The target is 4-hydroxy-4-methyl-2-oxoglutarate aldolase from Dikarya, possibly a single domain of it: MPPIPSTAKQLTSKEVVLFLSRFTPCDVSDSLNKAGIANGGFIPNLVNQSPVPNETSSACGKAYTVLYAPKSDPRPAVKQAYIDEVPEDAIVMIGLPLELQTVNAPYVKVNNALYGGLMSTRAQYRKANGSVILGRIRDLDEHNDLKYPVWSYGVGTSAPGPLVKVVGVNVPLQVKVASIEDASNDGEEILTINPGDYIIADKNGVVKLEDNDKLAEVLEYIPKRVEADTRVSEDIKRGKPAAEAQKHWRSKI

The starting design is a 64-residue minibinder: METMEELYDEFLRELRSMDGSSGARSSLALDYLILMREAARKTGDEEEYERLITQMIKELRKYD

Folding the sequences together gives this model.
Amino acid sequence: MPPIPSTAKQLTSKEVVLFLSRFTPCDVSDSLNKAGIANGGFIPNLVNQSPVPNETSSACGKAYTVLYAPKSDPRPAVKQAYIDEVPEDAIVMIGLPLELQTVNAPYVKVNNALYGGLMSTRAQYRKANGSVILGRIRDLDEHNDLKYPVWSYGVGTSAPGPLVKVVGVNVPLQVKVASIEDASNDGEEILTINPGDYIIADKNGVVKLEDNDKLAEVLEYIPKRVEADTRVSEDIKRGKPAAEAQKHWRSKI
Amino acid sequence: METMEELYDEFLRELRSMDGSSGARSSLALDYLILMREAARKTGDEEEYERLITQMIKELRKYD
Repeated sequence: MPPIPSTAKQLTSKEVVLFLSRFTPCDVSDSLNKAGIANGGFIPNLVNQSPVPNETSSACGKAYTVLYAPKSDPRPAVKQAYIDEVPEDAIVMIGLPLELQTVNAPYVKVNNALYGGLMSTRAQYRKANGSVILGRIRDLDEHNDLKYPVWSYGVGTSAPGPLVKVVGVNVPLQVKVASIEDASNDGEEILTINPGDYIIADKNGVVKLEDNDKLAEVLEYIPKRVEADTRVSEDIKRGKPAAEAQKHWRSKI
Repeated sequence: METMEELYDEFLRELRSMDGSSGARSSLALDYLILMREAARKTGDEEEYERLITQMIKELRKYD
């Protein structure tokens, strides 16, 4: 193998998505933890609502973010329909402002769905790779019939329009997540999802990976850790104590 | 600098000769993806690059 030039180590988004698609969110989280990223980039409490075996059980792409807010919010409604601007290879990410979130179930104060089957129909037509809704969705059979992967906190029957409006597209989304650092009942941290973050999702949940100066380091470690843990598994099956096997193979990376 | 096609052929030779797991094969693929991207920048041939990386993923799937 020829030497890898240091100036060529930045890949385009398409190459990164293609590479990441070979791994699980757990694999990505392990690398992010090694790099010191809080909680391994995990975005908690999201469930795949359109699980068609071998077709919609996973998704990977770049975040295309959409922010809903109450109709009373002073920001004007976005005039262009967000769904008509979704880029190819995107993961549509929809969220609410922090004041409409809670760290405990049901995680959001809005009971209406933020997203439905017509939005998945359009997103799929535009070649988005999936959608993640930090709130409720509707039309579960339509997502499944489309074979389009969708994650959400839960479900609801009523459309968003009576309560909320889109106030931002390609803006940061802030998410309340539970925090071990505060032993109080209401311990929380704020996780930020930026437009263009890589999103990897499967039945384990959803992980974000920022497109920053650590990206190359994170990508390089993923397959090495997967290889090491394959060897760990083989040793355990032969009767080796788990701690010994893990220490042995993981120290060689 | 090797051409994209030469790099891809070298990737295939290394892939077929290695005794490794999915992790080792994916590590190899990442290295050649970086090298092939550099070659593509020099030639500007994005269509050929897209074709070859798609083919790389298909070859990796044969080992899954």

The site includes the target's N-terminal tail (Met1 to Pro5), the stretch from Leu11 to Phe23, and a later helix carrying Leu219, Glu220, Pro223 and Glu227. The binder meets it with its second and third helices and neighbouring loops. However plausible they look, all structures and binding effects here are computed, not measured. Each trial mutates the best design so far, and its mutations are carried forward only if they improve on it.

Trial 1. Binder Glu10 grazes target Met1 and Pro2, while binder Leu30 rests against target Phe19, Leu219 and Glu220. True or false: mutating glutamate 10 to lysine and leucine 30 to lysine would cost predicted binding?

Result: True, predicted binding is lost, and no reliable bound arrangement emerges. A charge in Leu30's largely hydrophobic surroundings is the likelier cause, though the mutations are not tested apart.

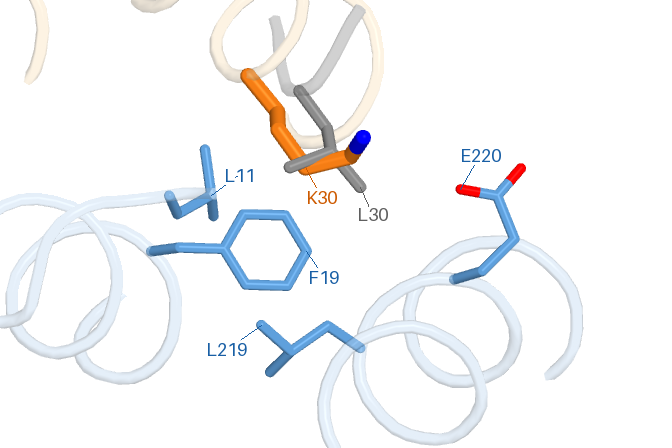
Leucine 30 to lysine near target Leu11, Phe19, Leu219 and Glu220, with the old side chain gray, the new one orange and target residues blue. These views use one predicted model apiece and draw its polar contacts as dashes; the description keeps to bonds found in a majority of the models.

Trial 2. Binder Glu10 lightly touches the target's tail, and Glu50 forms a salt bridge with target Lys14. How would glutamate 10 to aspartate and glutamate 50 to serine change the modelled interaction?

Result: They likely wouldn't change its strength. Asp10 makes no lasting contact, Ser50 only brushes Lys14, and binder Leu33 gains contact with target Phe19. The salt bridge seems dispensable, perhaps because water competes for both charges.

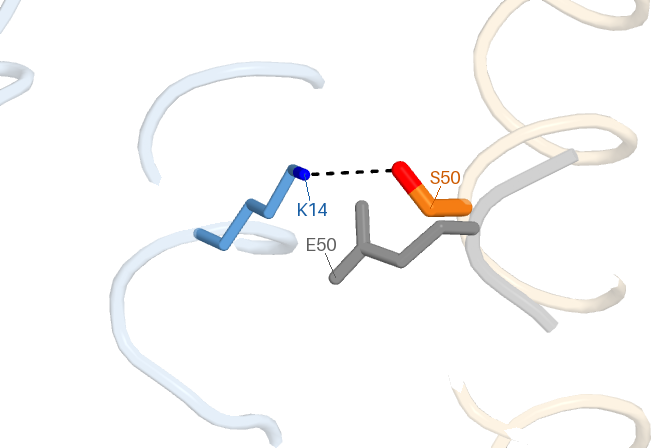
Glutamate 50 to serine beside target Lys14.

Trial 3. Asp64, the binder's last residue, forms a salt bridge with target Arg22. What is the impact of aspartate 64 to serine on predicted binding strength?

Result: Predicted strength decreases, and the binder's placement becomes uncertain. Serine is short and neutral, so the loss probably reflects the missing charge pair.

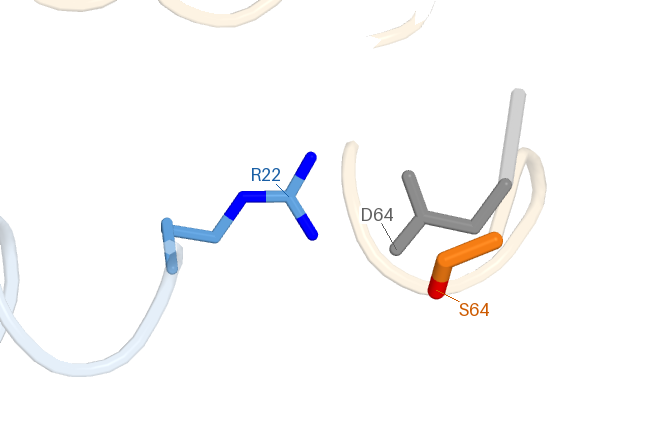
Aspartate 64 to serine beside target Arg22.

Trial 4. Binder Ser21 hydrogen-bonds to target Glu227 through backbone and side chain, and lies against target Thr230. Binder Ser26 hydrogen-bonds to target Arg22 and touches target Phe23. Do serine 21 to lysine and serine 26 to alanine cost anything in predicted binding?

Result: Yes, predicted binding falls, with no dependable complex to inspect. Lysine may crowd the loop, and alanine has no polar group to offer Arg22. Either could be responsible.

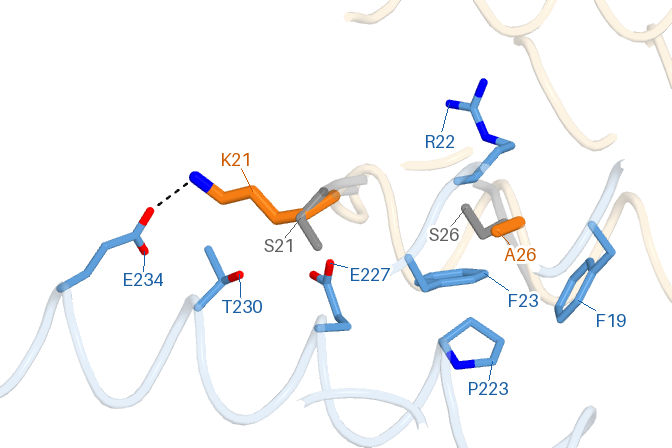
Serine 21 to lysine and serine 26 to alanine, with target Arg22, Phe23, Glu227 and Thr230.

Trial 5. Binder Asp19 just reaches target Arg231, and Asp64 pairs with target Arg22. Would a variant with aspartate 19 to glutamate and aspartate 64 to tryptophan be preferred over the best design so far?

Result: No, the best design so far is predicted to bind better, and the variant has no convincing bound position. The mutation at 19 keeps its charge, so suspicion falls on replacing Asp64 with a bulky, neutral ring.

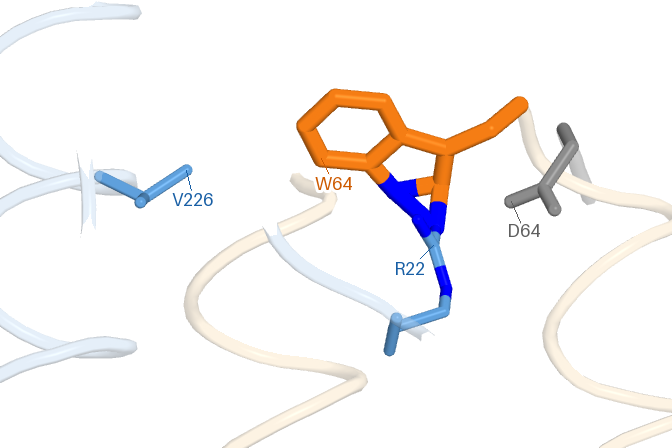
Aspartate 64 to tryptophan near target Arg22 and Val226.

Trial 6. Binder Asp64 again starts out paired with target Arg22. Does aspartate 64 to asparagine give enhanced predicted affinity?

Result: No, predicted affinity is diminished, and the docking is unreliable. Asparagine keeps aspartate's size and can still hydrogen-bond, which suggests that the negative charge itself matters.

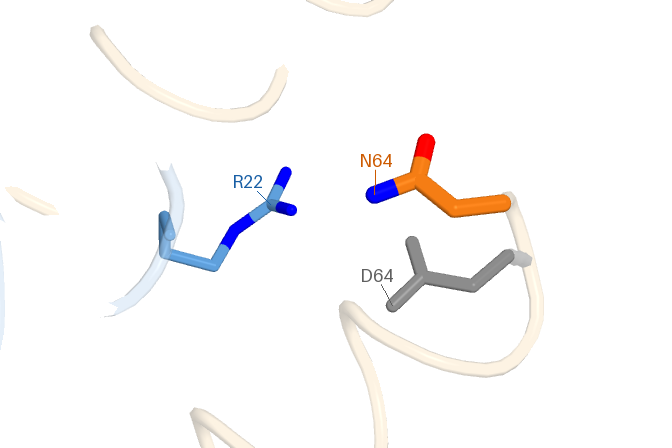
Aspartate 64 to asparagine beside target Arg22.

Trial 7. Binder Arg37 lies against target Glu15 and forms a salt bridge with it. True or false: arginine 37 to alanine would cost predicted binding?

Result: True, modelled binding weakens, and no trustworthy complex forms. Alanine offers neither the reach nor the positive charge that Glu15 appears to need.

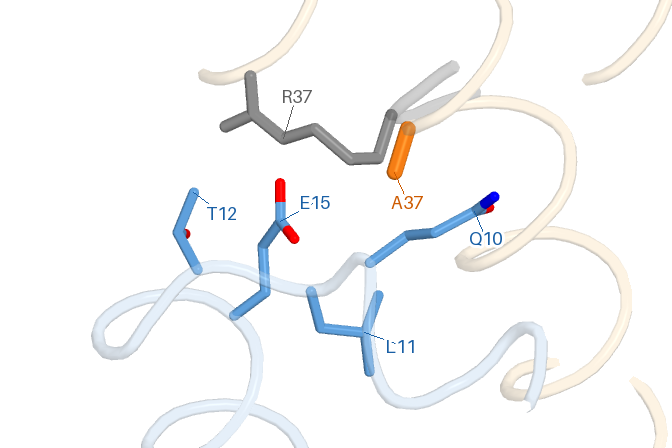
Arginine 37 to alanine near target Gln10, Leu11, Thr12 and Glu15.

Trial 8. Binder Glu10 skims target Met1 and Pro2, and Ile57 skims target Leu18 and Arg22. How would glutamate 10 to methionine and isoleucine 57 to valine change the modelled interaction?

Result: Its strength likely stays about the same. Met10 settles against Pro2 and Val57 against Leu18. Binder Leu30 trades target Glu220 for Leu11, and binder Arg37 gains a hydrogen bond to the backbone of target Gln10. These shifts apparently add little overall.

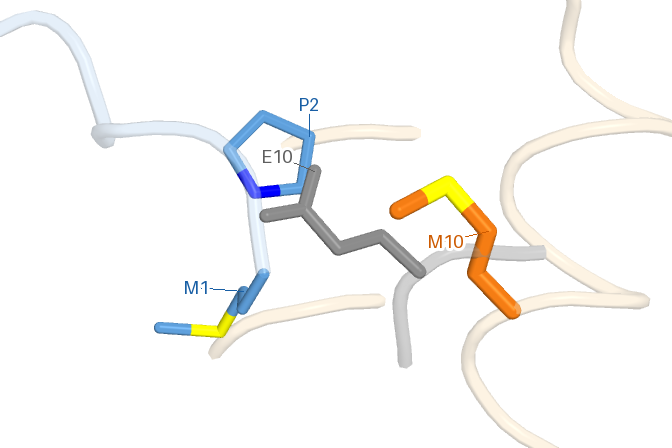
Glutamate 10 to methionine near target Met1 and Pro2.

Trial 9. Binder Gly23 sits at the edge of contact with target Pro223, Val226 and Glu227, while Leu35 nestles against target Pro2, Ile4 and Pro5. What is the impact of glycine 23 to arginine and leucine 35 to isoleucine on predicted binding strength?

Result: Predicted strength decreases, and the binding geometry is left unresolved. Arginine may not fit so near the target's helix, or isoleucine's branching may suit the tail poorly. The trial cannot separate these explanations.

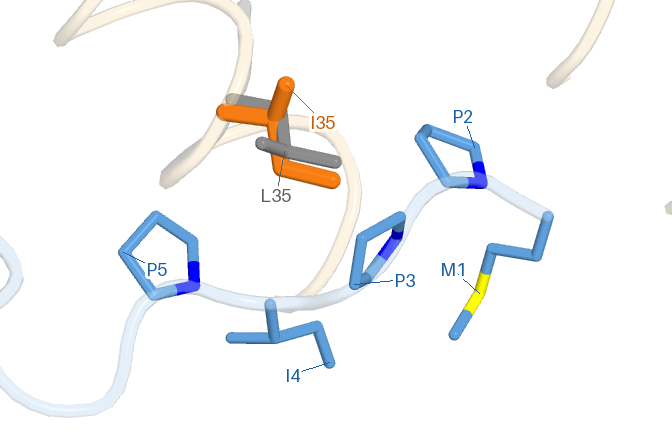
Leucine 35 to isoleucine beside target Met1 to Pro5.

Trial 10. Binder Ser21, in the loop before the second helix, hydrogen-bonds to target Glu227 and touches target Thr230. Does serine 21 to glycine cost anything in predicted binding?

Result: No, predicted binding rises greatly, and this becomes the best design so far. Gly21 gives up the side-chain hydrogen bond and the Thr230 contact but keeps the backbone bond to Glu227, and binder Gly23 gains a backbone bond to the same residue. Glycine's freedom probably lets the loop turn its backbone NH groups toward the carboxylate. The start of a helix, with its unpaired NH groups, is a natural partner for a negative charge.

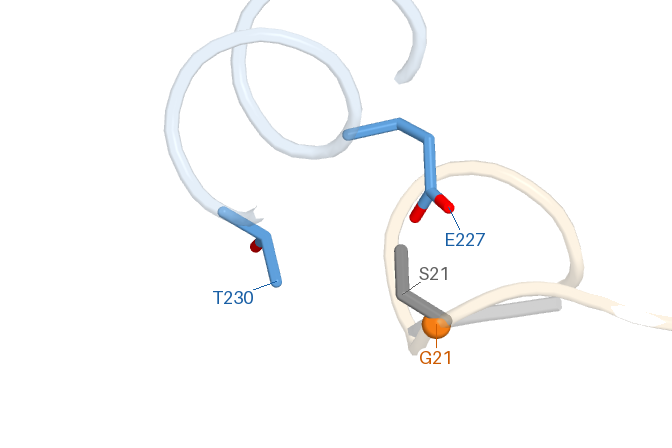
Serine 21 to glycine near target Glu227 and Thr230.

Trial 11. With Gly21 in place, binder Arg41 has no persistent target contact, while Asp64 still pairs with target Arg22. Would a variant with arginine 41 to serine and aspartate 64 to methionine be preferred over the best design so far?

Result: No, it is predicted to bind far more weakly. Ser41 stays out of contact, Met64 only grazes Arg22, and binder Ser26 loses its hydrogen bond to that arginine. New contacts from binder Arg37 to target Gln10 and binder Ile57 to target Leu18 do not compensate. Losing Asp64's charge is the likely cause, in line with trials 3 and 6.

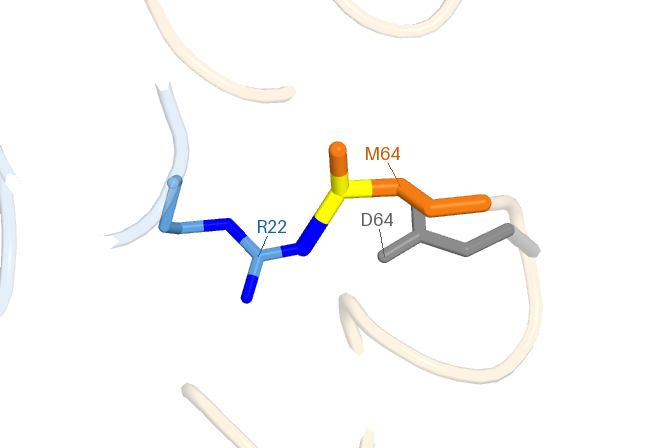
Aspartate 64 to methionine beside target Arg22.

Trial 12. Binder Glu2 brushes target Pro2, and Glu50 now only brushes target Lys14. Do glutamate 2 to arginine and glutamate 50 to alanine give enhanced predicted affinity?

Result: No, predicted affinity is comparable. Neither new residue holds a contact, and binder Asp31 and Tyr32 let go of target Met1, with Asp31 also leaving target Ile4. Both the tail contacts and Glu50 seem to contribute little.

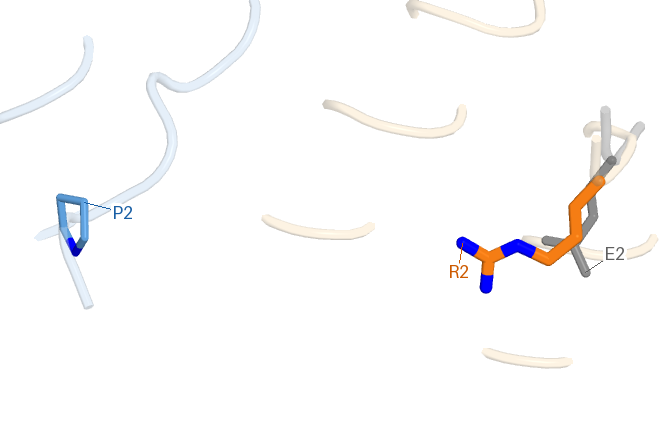
Glutamate 2 to arginine near target Pro2.

Trial 13. Binder Asp31 lies against target Met1 and Ile4, and Ile34 against target Leu11. True or false: aspartate 31 to lysine and isoleucine 34 to leucine would cost predicted binding?

Result: False, predicted binding is retained. Leu34 keeps the hydrophobic contact with Leu11. Lys31 has no steady partner, and binder Leu35 loses target Pro2 and Ile4, again suggesting that the tail is a minor contributor.

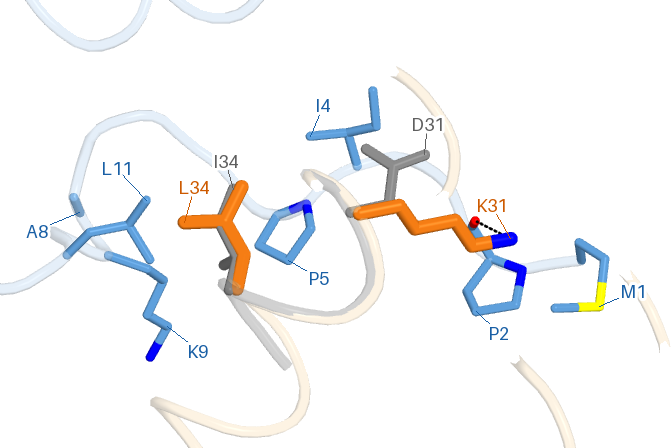
Isoleucine 34 to leucine and aspartate 31 to lysine, with target Met1, Ile4 and Leu11.

Trial 14. Binder Glu14 makes slight contact with target Met1, as does Ile53 with target Glu15 and Leu18. How would glutamate 14 to proline and isoleucine 53 to methionine change the modelled interaction?

Result: They are predicted to weaken it. Pro14 is out of contact and Met53 presses more closely on Glu15 and Leu18, so the contacts do not explain the loss. Proline lacks a backbone NH and may disrupt the binder's first helix, although it is not tested alone.

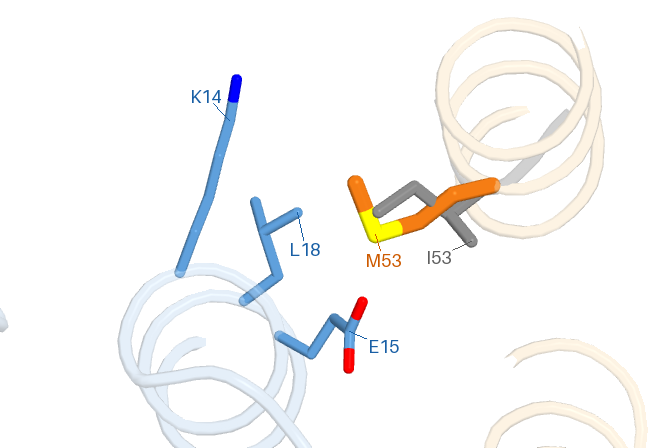
Isoleucine 53 to methionine near target Lys14, Glu15 and Leu18.

Trial 15. Binder Ser22 grazes target Arg22, Val226 and Glu227, while Tyr49 touches and hydrogen-bonds to target Glu15. What is the impact of serine 22 to lysine and tyrosine 49 to phenylalanine on predicted binding strength?

Result: Predicted strength increases, and both mutations join the best design so far. Lys22 lies along target Arg22 and hydrogen-bonds to its backbone. Phe49 stays against Glu15 without the hydroxyl's hydrogen bond. Lysine's longer reach could explain the gain, but neither mutation can be credited alone.

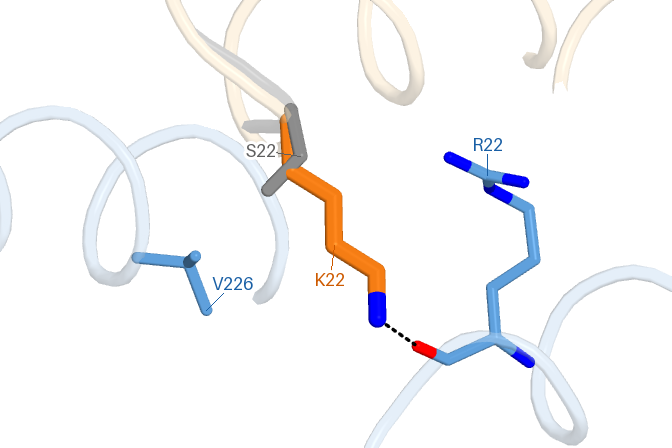
Serine 22 to lysine near target Arg22 and Val226.

Trial 16. Binder Glu2 lightly touches target Pro2, and Leu35 rests on target Pro2, Ile4 and Pro5. Do glutamate 2 to histidine and leucine 35 to tyrosine cost anything in predicted binding?

Result: No cost; predicted binding holds. His2 touches Pro2 and hydrogen-bonds to the backbone of target Met1, while Tyr35 covers target Pro2, Pro3 and Pro5. Binder Ile34 gains target Ser6 and Thr7, and binder Ile53 gains target Glu15, but binder Asp31 and Tyr32 lose tail contacts. The tail seems to exchange one comparable fit for another.

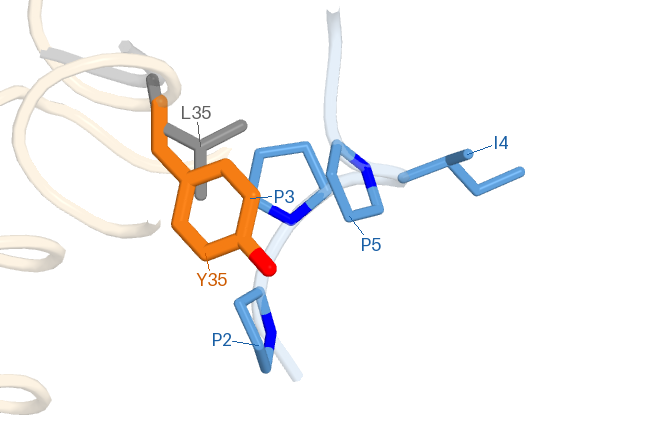
Leucine 35 to tyrosine beside target Pro2 to Pro5.

Trial 17. Binder Leu30 sits against target Phe19, Leu219 and Glu220, and Leu60 against target Arg22. Would a variant with leucine 30 to methionine and leucine 60 to valine be preferred over the best design so far?

Result: No, the best design so far has stronger predicted binding. Met30 keeps Phe19 and gains target Leu11 but leaves Leu219 and Glu220. Val60 still touches Arg22, binder Arg25 brings a like charge near that arginine, and tail contacts shift. Leucine may span the target's helices better than methionine, though the smaller valine could also contribute.

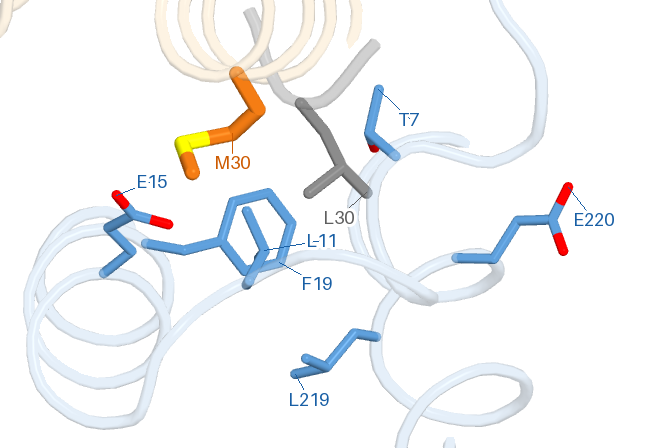
Leucine 30 to methionine among target Leu11, Phe19, Leu219 and Glu220.

Trial 18. Binder Ser26 hydrogen-bonds to target Arg22 and touches target Phe23, while Leu33 lies against target Leu11 and Glu15. Do serine 26 to aspartate and leucine 33 to isoleucine give enhanced predicted affinity?

Result: Yes, predicted affinity is enhanced, and both mutations are kept. Asp26 forms a salt bridge with Arg22 and still touches Phe23, while Ile33 keeps leucine's partners. Binder Ile57 gains contact with Arg22 and binder Glu50 with target Lys14. Binder Lys22 no longer lies along Arg22, though their like charges are close, and binder Tyr32 loses target Pro2. The new salt bridge is a plausible source of the gain, but it is not isolated.

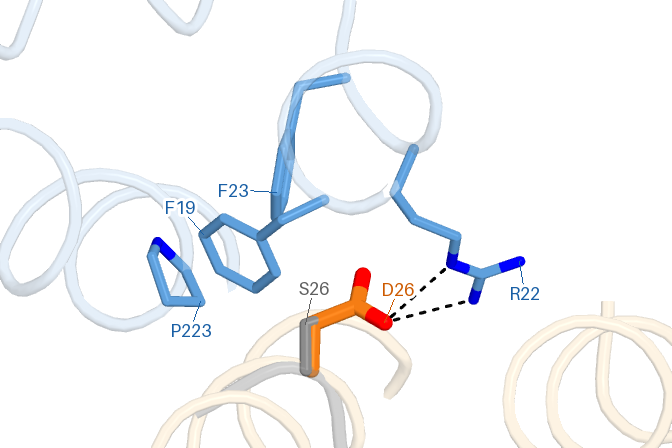
Serine 26 to aspartate near target Phe19, Arg22, Phe23 and Pro223.

The best design overall carries Gly21, Lys22, Asp26, Ile33 and Phe49. It has a confidently modelled interface and is predicted to bind far better than the start. Its sequence is: METMEELYDEFLRELRSMDGGKGARDSLALDYIILMREAARKTGDEEEFERLITQMIKELRKYD

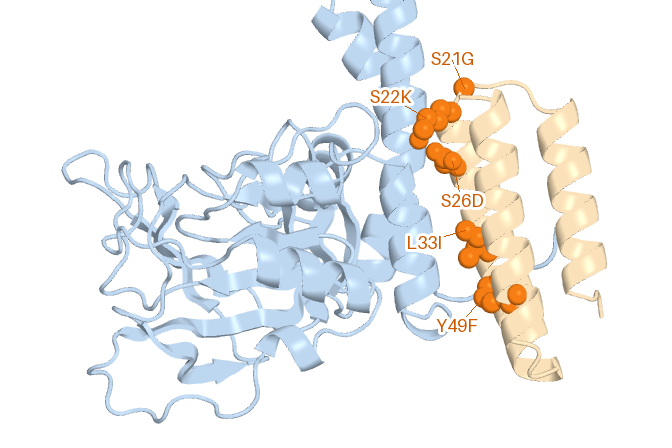
The whole final complex, with the target pale blue, the binder pale orange and side chains that differ from the start as orange spheres.

For this target, the predictions favor negative charge around its Arg22. Binder position 64 wants aspartate, since every neutral replacement fares worse, and aspartate at 26 belongs to an improving pair. Target Glu15 favors a long, positive partner such as binder Arg37. Target Glu227 is best met by backbone NH groups from binder Gly21, Gly23 and Ala24, with glycine at 21 giving the clearest gain.

Between these polar anchors, the predictions favor hydrophobic side chains: leucine at binder position 30 against target Phe19 and Leu219, and isoleucine or leucine at 33 and 34 near target Leu11. Lys22 and Phe49 in the binder are supported only as a pair. Binder positions 2, 10, 31 and 50 tolerate change, and extra contact with the target's tail brings no predicted gain. Avoid removing the charges of binder Asp64 or Arg37. On the weaker evidence of paired mutations, also avoid long side chains at 21 or 23, lysine or methionine at 30, and proline within the first helix.